The target is an N-acetyltransferase from Arthrobacter.

Target sequence: MDAGQNGGAGAEAPLRVMNVPERRRYELVEEGAGTIGFTDYRLRPSSNQILLLHTEVNRAYSGRGLGAQLARFALDDAGASGLRIVPLCPYIATYLRTHHEWDHLIDKPATSARPEADPS

Starting minibinder sequence: MSFVARFVEAIVDEYDKLRKKGVKSKKALKKGLLKVEKYWLKRGNKRNQRLVRKHLKHNLKFYGLD

Predicted structure:
Amino acid sequence: MDAGQNGGAGAEAPLRVMNVPERRRYELVEEGAGTIGFTDYRLRPSSNQILLLHTEVNRAYSGRGLGAQLARFALDDAGASGLRIVPLCPYIATYLRTHHEWDHLIDKPATSARPEADPS
Amino acid sequence: MSFVARFVEAIVDEYDKLRKKGVKSKKALKKGLLKVEKYWLKRGNKRNQRLVRKHLKHNLKFYGLD
């Protein structure tokens, strides 16, 4: 068993996260298996925002930190694109409570406030 | 697009519609959430309804509308 199955071809397939604008989502893709996770989004050009709507990762891949990998990529890409981030997705909003790198980009579309001046 | 993402999009669409009619932003969001919730709670299976309620609770808290 061990000797017969331990070849170089047994290495885990690479994982990539990419923006797929045609489907309005970021996708986590495993070579050979296809799309195994995503974050749906909507762009709101009038307010320079990306609304992060919902995140899913295939249950077969749970426990590997892939949701965090997807979230980091989406947040970094939004920042690099000059967008403000509206985390309507509970997974990403929860992630942001313990990861503060993007705090300066977080927006609340319901108030539509230009400055962060509202104390309440 | 996922069921939950469609729910969230419906909220954003209803909010935008109400804002164009001159409804103030906090009221527009609250009305939009209630309208969309009523529709989506009638159409999803039990798991989807629970997920929609979880998502709704999170968004209300996030926007200070609880």
């Amino acid at each position: 068993m061990d000797a017969g199955q331990n070849g170089g071809a047994g290495a885990e397939a690479p994982l990539r996260v990419m923006n797929v604008p045609e489907r309005r989502r970021y996708e986590l893709v495993e070579e050979g298996a296809g799309t195994i996770g995503f974050t749906d989004y909507r762009l709101r050009p009038s307010s320079n925002q990306i609304l992060l709507l919902h995140t899913e990762v295939n249950r077969a891949y749970s426990g590997r930190g892939l949701g965090a990998q997807l979230a980091r990529f989406a947040l970094d890409d939004a920042g690099a694109s000059g967008l403000r981030i509206v985390p309507l997705c509970p997974y990403i909003a929860t992630y942001l409570r313990t990861h503060h790198e993007w705090d300066h980009l977080i927006d609340k579309p319901a108030t539509s406030a230009r400055p962060e001046a509202d104390p309440s | 697009m996922s069921f939950v993402a469609r729910f969230v999009e419906a909220i954003v669409d209803e909010y935008d519609k109400l804002r164009k009619k001159g409804v103030k932003s906090k009221k527009a969001l609250k009305k939009g959430l209630l309208k969309v919730e009523k529709y989506w709670l009638k159409r999803g299976n039990k798991r989807n309804q629970r997920l929609v309620r979880k998502h709704l609770k999170h968004n209300l808290k996030f926007y200070g509308l609880d």

All structures and outcomes here are computed, so every statement about binding is a prediction rather than a measurement.

What does Ser2→Thr/Leu29→Tyr do to the starting binder? Predicted affinity increases. Thr2, in the binder's opening loop, keeps serine's hydrogen bond to target Asp40 and its contact with Phe38, and also reaches His54. In helix 2, Leu29 had no lasting contact, whereas the longer Tyr29 lies against target Pro109 and Ala110. Either addition could explain the gain. This mutant becomes the parent, the best design so far, on which further substitutions are made.

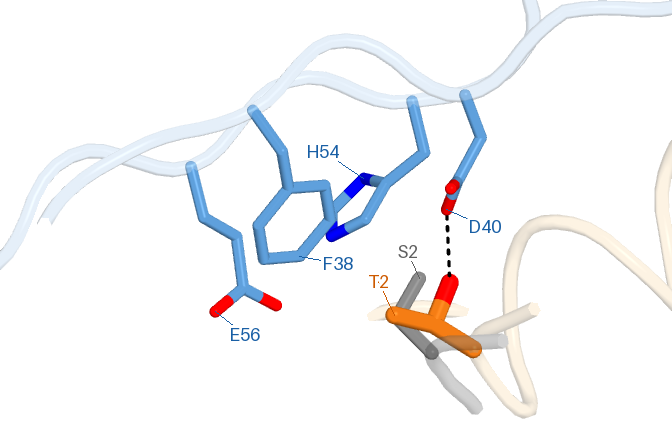
Ser2→Thr beside target Phe38, Asp40, His54 and Glu56, with the old side chain gray, the new one orange and target residues blue. These views use one predicted model apiece and draw its polar contacts as dashes; the discussion ignores those that don't recur across predictions.

How does His55→Trp fare in the binder's helix 3? It is predicted to impair binding. Tryptophan keeps the hydrogen bond to the backbone of target Leu53 and the contact with Pro90, and adds Leu88. However, it gives up histidine's hydrogen bond and close fit with target His54, which suggests that the smaller polar ring suits this site better. The parent keeps His55.

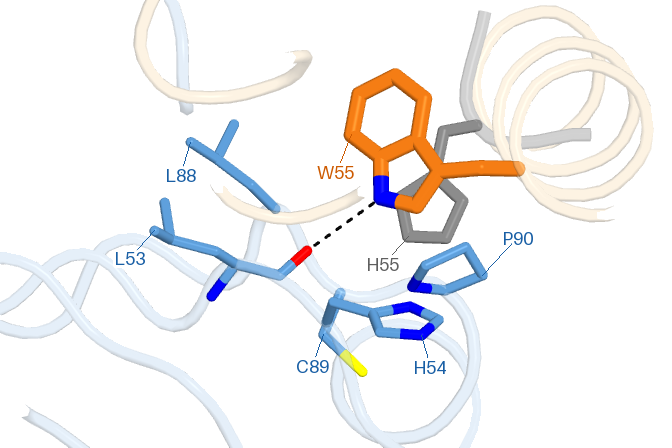
His55→Trp with target Leu53, His54, Leu88, Cys89 and Pro90.

What follows from Glu9→Pro in the binder's helix 1? Predicted affinity decreases sharply, and the mutant has no reliably modelled placement on the target. Glu9 formed salt bridges with target Arg24 and Arg42. Proline removes that charge, but it also lacks the backbone NH that a helix needs for hydrogen bonding, so a distorted helix is a likely cause. The mutant is dropped.

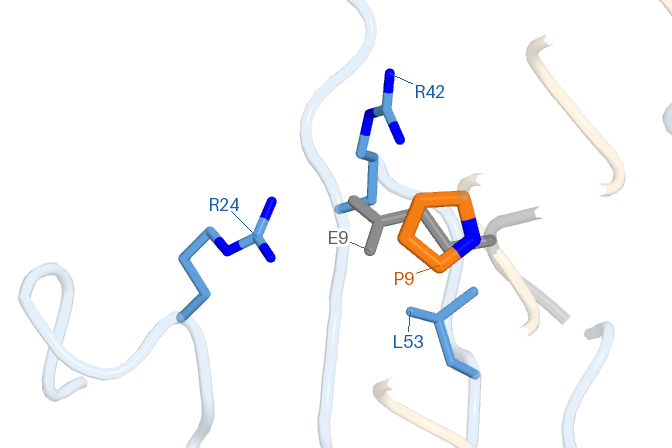
Glu9→Pro laid onto the parent's pose, with target Arg24, Arg42 and Leu53.

What about Tyr63→Val, late in helix 3? Predicted affinity is essentially unchanged. The tyrosine rested against target Leu88, Lys108 and Pro109, while the shorter valine reaches only Pro109. New contacts elsewhere may compensate: binder Tyr15 meets target Arg44, and binder His58 touches Leu88 and hydrogen-bonds to the Pro87 backbone. With no clear gain, the parent stands.

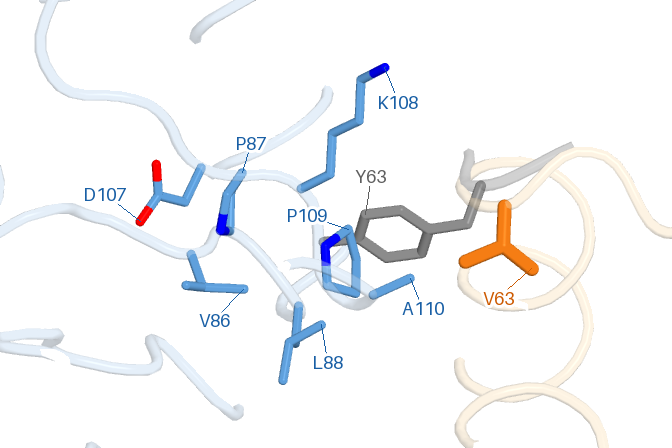
Tyr63→Val with target Val86 to Leu88 and Asp107 to Ala110.

How does the binder respond to Asp16→Glu/His58→Phe/Asn59→Gly/Tyr63→Leu? The set is predicted to destabilize the complex. Glu16 preserves the salt bridge to target Arg44, and Phe58 extends histidine's contact with Pro90 to Leu88 and Ala93. But Gly59 loses asparagine's faint touch on target Leu88, Leu63 trades tyrosine's partners for Ala110, and binder Thr2 and His55 no longer nestle against target His54. Glycine may also loosen helix 3, though no single substitution can be blamed. None is kept.

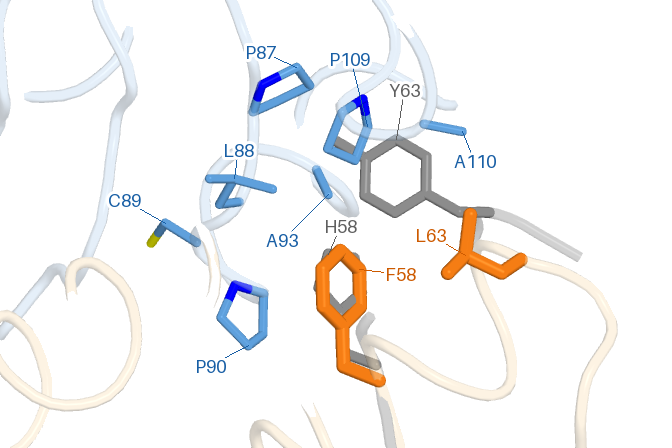
His58→Phe and Tyr63→Leu with target Pro87 to Pro90, Ala93, Pro109 and Ala110.

What is the effect of Met1→Phe/Ala5→Ser/Glu9→Val/Asn59→Phe? Predicted binding stays about level. Phe1 adds target Asp40 and Tyr41 to methionine's Arg24 and Leu53, Ser5 gains a hydrogen bond to Asp40, and Phe59 sits more firmly on Leu88. Val9 gives up the salt bridges but lies against target Arg42 and Leu53. Binder Thr2 also loses target His54, and Tyr15 its hydrogen bond to the Ala110 backbone. Gains and losses may cancel, and the parent is retained.

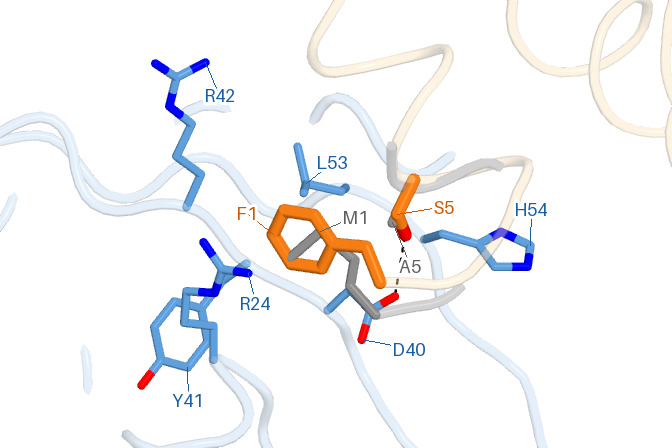
Met1→Phe and Ala5→Ser with target Arg24, Asp40, Tyr41, Arg42, Leu53 and His54.

Where does Val8→Tyr/Tyr15→Lys/Asp16→Glu/Arg47→Leu lead? It is predicted to impair binding severely, leaving no trustworthy model of the complex. In the parent, Val8 fits against target Leu53 and Leu88, Tyr15 bonds to the Ala110 backbone, and Asp16 and Arg47 pair with target Arg44 and Glu56, respectively. Tyrosine may be too large for valine's place, and leucine cannot form a salt bridge, but these causes cannot be separated. The mutant is discarded.

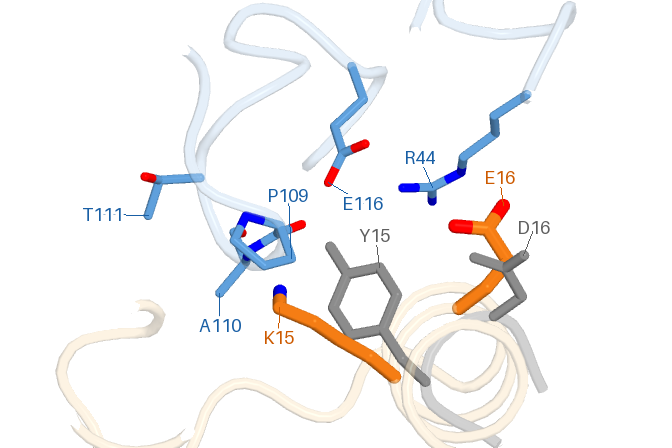
Tyr15→Lys and Asp16→Glu laid onto the parent's pose, with target Arg44, Pro109, Ala110, Thr111 and Glu116.

What happens with Glu9→Tyr alone? The predicted stability of the complex hardly moves. The ring lies against target Arg42 and Leu51 in place of glutamate's salt bridges. Nearby, binder Asp13 loses its own bridge to Arg42, Met1 moves from target Arg24 and Leu53 to Arg42, and Val12 meets Arg44. Position 9 apparently can do without a charge, which supports the idea that proline's problem was the backbone. The parent keeps Glu9.

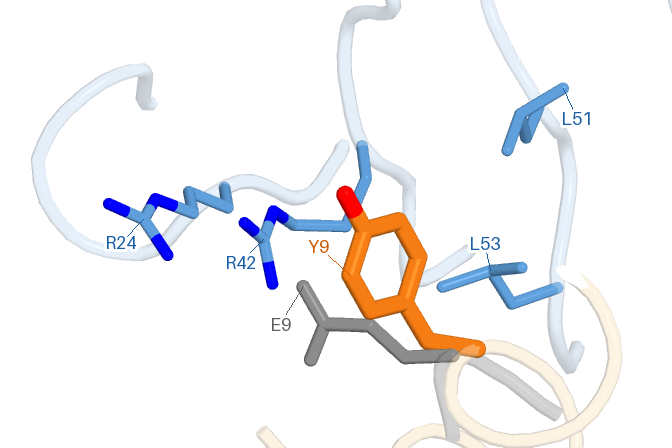
Glu9→Tyr with target Arg24, Arg42, Leu51 and Leu53.

How does Ala5→Ile/Tyr15→Val/Lys26→Arg/Arg47→Lys compare with the parent? Predicted affinity decreases, and the binder shifts on the target. Ile5 keeps alanine's contact with target Asp40 but loses Leu53. Val15 and Arg26 fail to hold their predecessors' contacts with target Ala110, and Lys47, although still positive, does not maintain the bridge to Glu56. Binder Met1 and Thr2 also lose contacts. A bulkier residue at position 5 might push helix 1 off its seat, but it is not tested alone. The set is rejected.

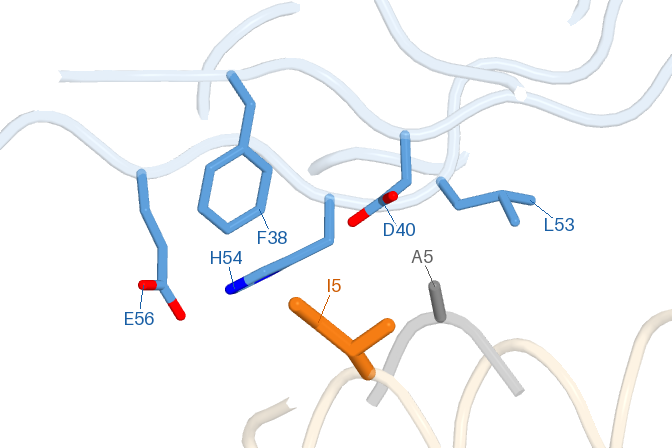
Ala5→Ile with target Phe38, Asp40, Leu53, His54 and Glu56.

What comes of Thr2→Ile/Val4→Ile/Arg47→Tyr/Tyr63→Trp? It is predicted to destabilize the complex greatly, and no dependable binding arrangement emerges. Ile2 lacks the hydroxyl that bonded to target Asp40, and Tyr47 lacks the charge that paired with Glu56. Ile4 and Trp63 add bulk where the parent meets target His54 and the Leu88, Lys108 and Pro109 patch, respectively. Any of these could contribute, and the parent stays as it is.

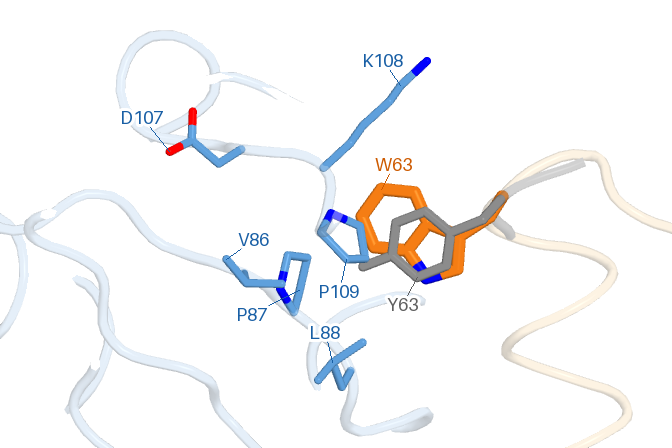
Tyr63→Trp with target Val86 to Leu88 and Asp107 to Pro109.

What does His58→Met do by itself? Binding is predicted to weaken. Both side chains touch target Pro90, so the contacts do not explain the difference. A flat ring may sit against proline better than a flexible chain does. His58 remains in the parent.

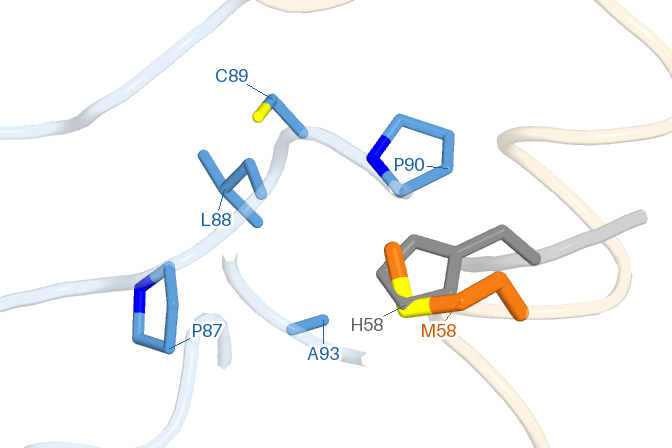
His58→Met with target Pro87 to Pro90 and Ala93.

And Thr2→Lys/Arg47→Asn? Predicted affinity falls steeply as the binder changes position. Lys2 holds none of threonine's contacts with target Phe38, Asp40 and His54, even though its charge is opposite to the aspartate's. Asn47 loses the bridge to target Glu56, and binder Met1 leaves Arg24 and Leu53. The short hydroxyl side chain and the arginine may both help position the binder, though their shares are unknown. Neither substitution is carried forward.

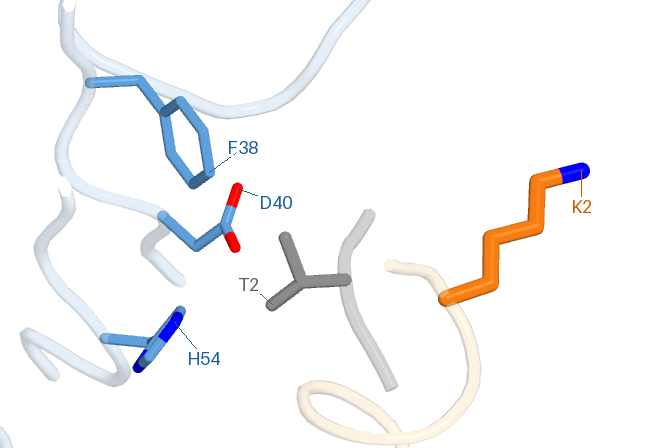
Thr2→Lys with target Phe38, Asp40 and His54.

How does Val4→Pro/Tyr15→His/Asp16→Glu/Phe62→Met turn out? Predicted affinity is much the same. Pro4 still touches target His54, Glu16 still pairs with Arg44, and Met62 still meets Ala93. His15 only grazes target Pro109 and Ala110, without tyrosine's hydrogen bond, and binder Thr2 loses His54. Proline is probably tolerated here because the first turn of a helix does not need its backbone NH. The parent is unchanged.

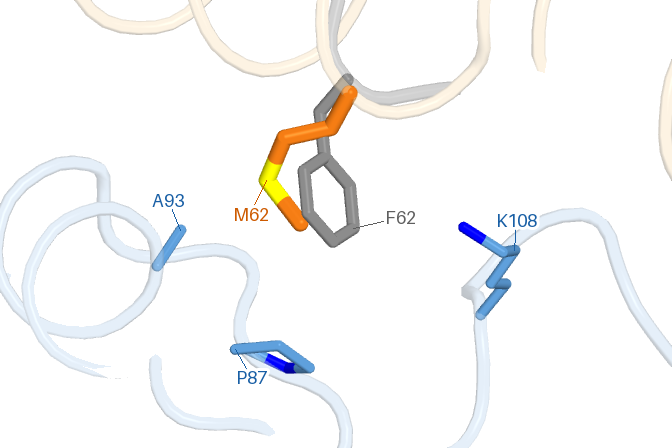
Phe62→Met with target Pro87, Ala93 and Lys108.

What does Leu51→Pro/Tyr63→Ser do in the binder's helix 3? It is predicted to impair binding. Binder Leu51 only brushed target His54 and Glu56, and neither Pro51 nor Ser63 holds a contact. Binder Arg47 loses its bridge to Glu56, although Lys54 and His58 gain contacts around target Pro87 to Pro90. Since valine was tolerated at position 63, a proline within the helix is a plausible culprit, but serine's loss of the remaining nonpolar contact could also matter. The mutant is set aside.

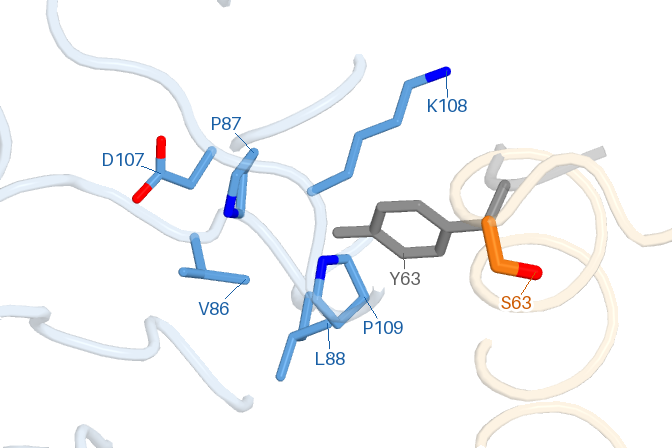
Tyr63→Ser with target Val86 to Leu88 and Asp107 to Pro109.

What is the result of Met1→Gln at the binder's tip? It is predicted to stabilize the complex. Methionine simply lay against target Arg24 and Leu53, whereas glutamine touches Arg24 and Asp40 and hydrogen-bonds to the backbones of Arg24 and Tyr41. An amide can both donate and accept hydrogen bonds, which probably suits these exposed strands. Elsewhere, binder His58 engages target Pro87 and Leu88 and Ser25 meets Asp118, while Tyr15 loses its bond to Ala110 and Tyr29 leaves Pro109. This mutant is the new parent.

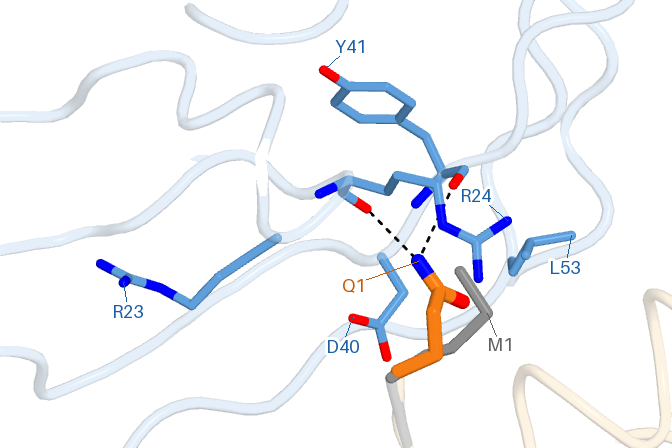
Met1→Gln with target Arg23, Arg24, Asp40, Tyr41 and Leu53.

How does Thr2→Ser/Leu33→Phe/His58→Tyr/Asn59→Leu fare on this parent? Predicted affinity increases greatly. Tyr58 keeps histidine's hydrogen bond to the target Pro87 backbone and its contacts with Leu88 and Pro90, and spreads onto Cys89 and Ala93. Leu59 settles against target Leu88, which asparagine only skimmed. Ser2 retains target Phe38 and the bond to Asp40 but loses His54. Position 33 has no lasting contact before or after, and binder Ser25 leaves target Asp118. Fuller coverage of the nonpolar patch around Leu88 is a reasonable explanation, though no substitution is isolated. The whole set is kept.

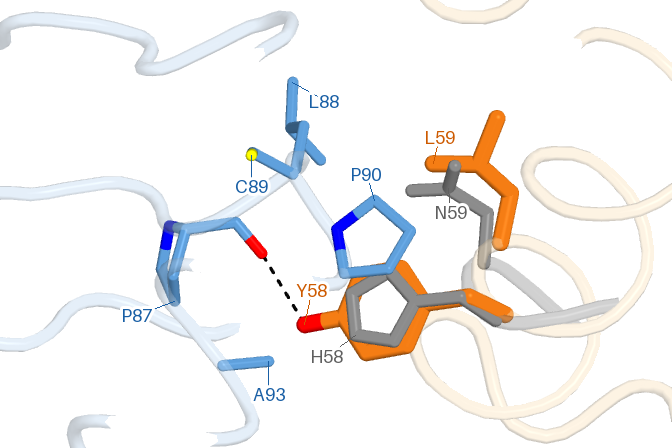
His58→Tyr and Asn59→Leu with target Pro87 to Pro90 and Ala93.

This mutant is the best design overall, with a confidently modelled interface and much higher predicted affinity than the start. It carries Gln1, Tyr29, Phe33, Tyr58 and Leu59, with position 2 back to serine.

Final sequence: QSFVARFVEAIVDEYDKLRKKGVKSKKAYKKGFLKVEKYWLKRGNKRNQRLVRKHLKYLLKFYGLD

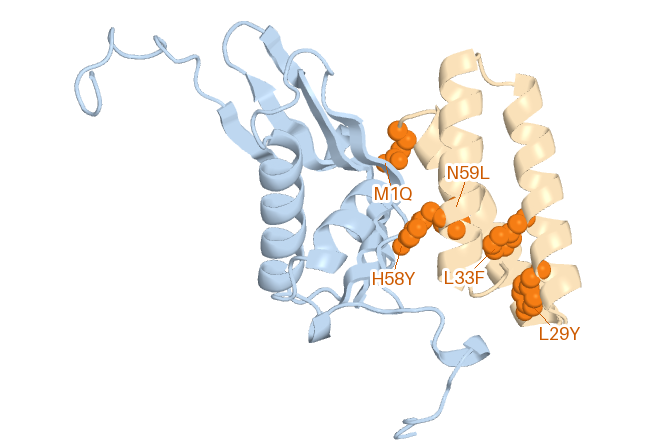
The whole final complex, with the target pale blue, the binder pale orange and side chains that differ from the start as orange spheres.

Against the target's strands, the predictions favor glutamine at binder position 1, bonding to the Arg24 and Tyr41 backbones, and serine or threonine at position 2 for Asp40. Compact residues at binder positions 4, 5, 8 and 12 cover target His54, Leu53, Leu88 and Leu51. Acidic residues at binder positions 9, 13 and 16 face target Arg42 and Arg44, although position 9 also accepts tyrosine or valine.

In the binder's helix 3, the predictions favor histidine at 55 for target His54, and the combination of Tyr58 and Leu59, backed by Phe62 and Tyr63, over the target's Pro87 to Pro90 stretch and Pro109. Binder Arg47 is worth keeping for target Glu56: every mutant replacing it has lower predicted affinity, though it is never changed alone. The predictions disfavor proline inside a helix, tryptophan at 55 and methionine at 58. Less certainly, they disfavor bulk at 5 or 8 and loss of the hydroxyl at 2.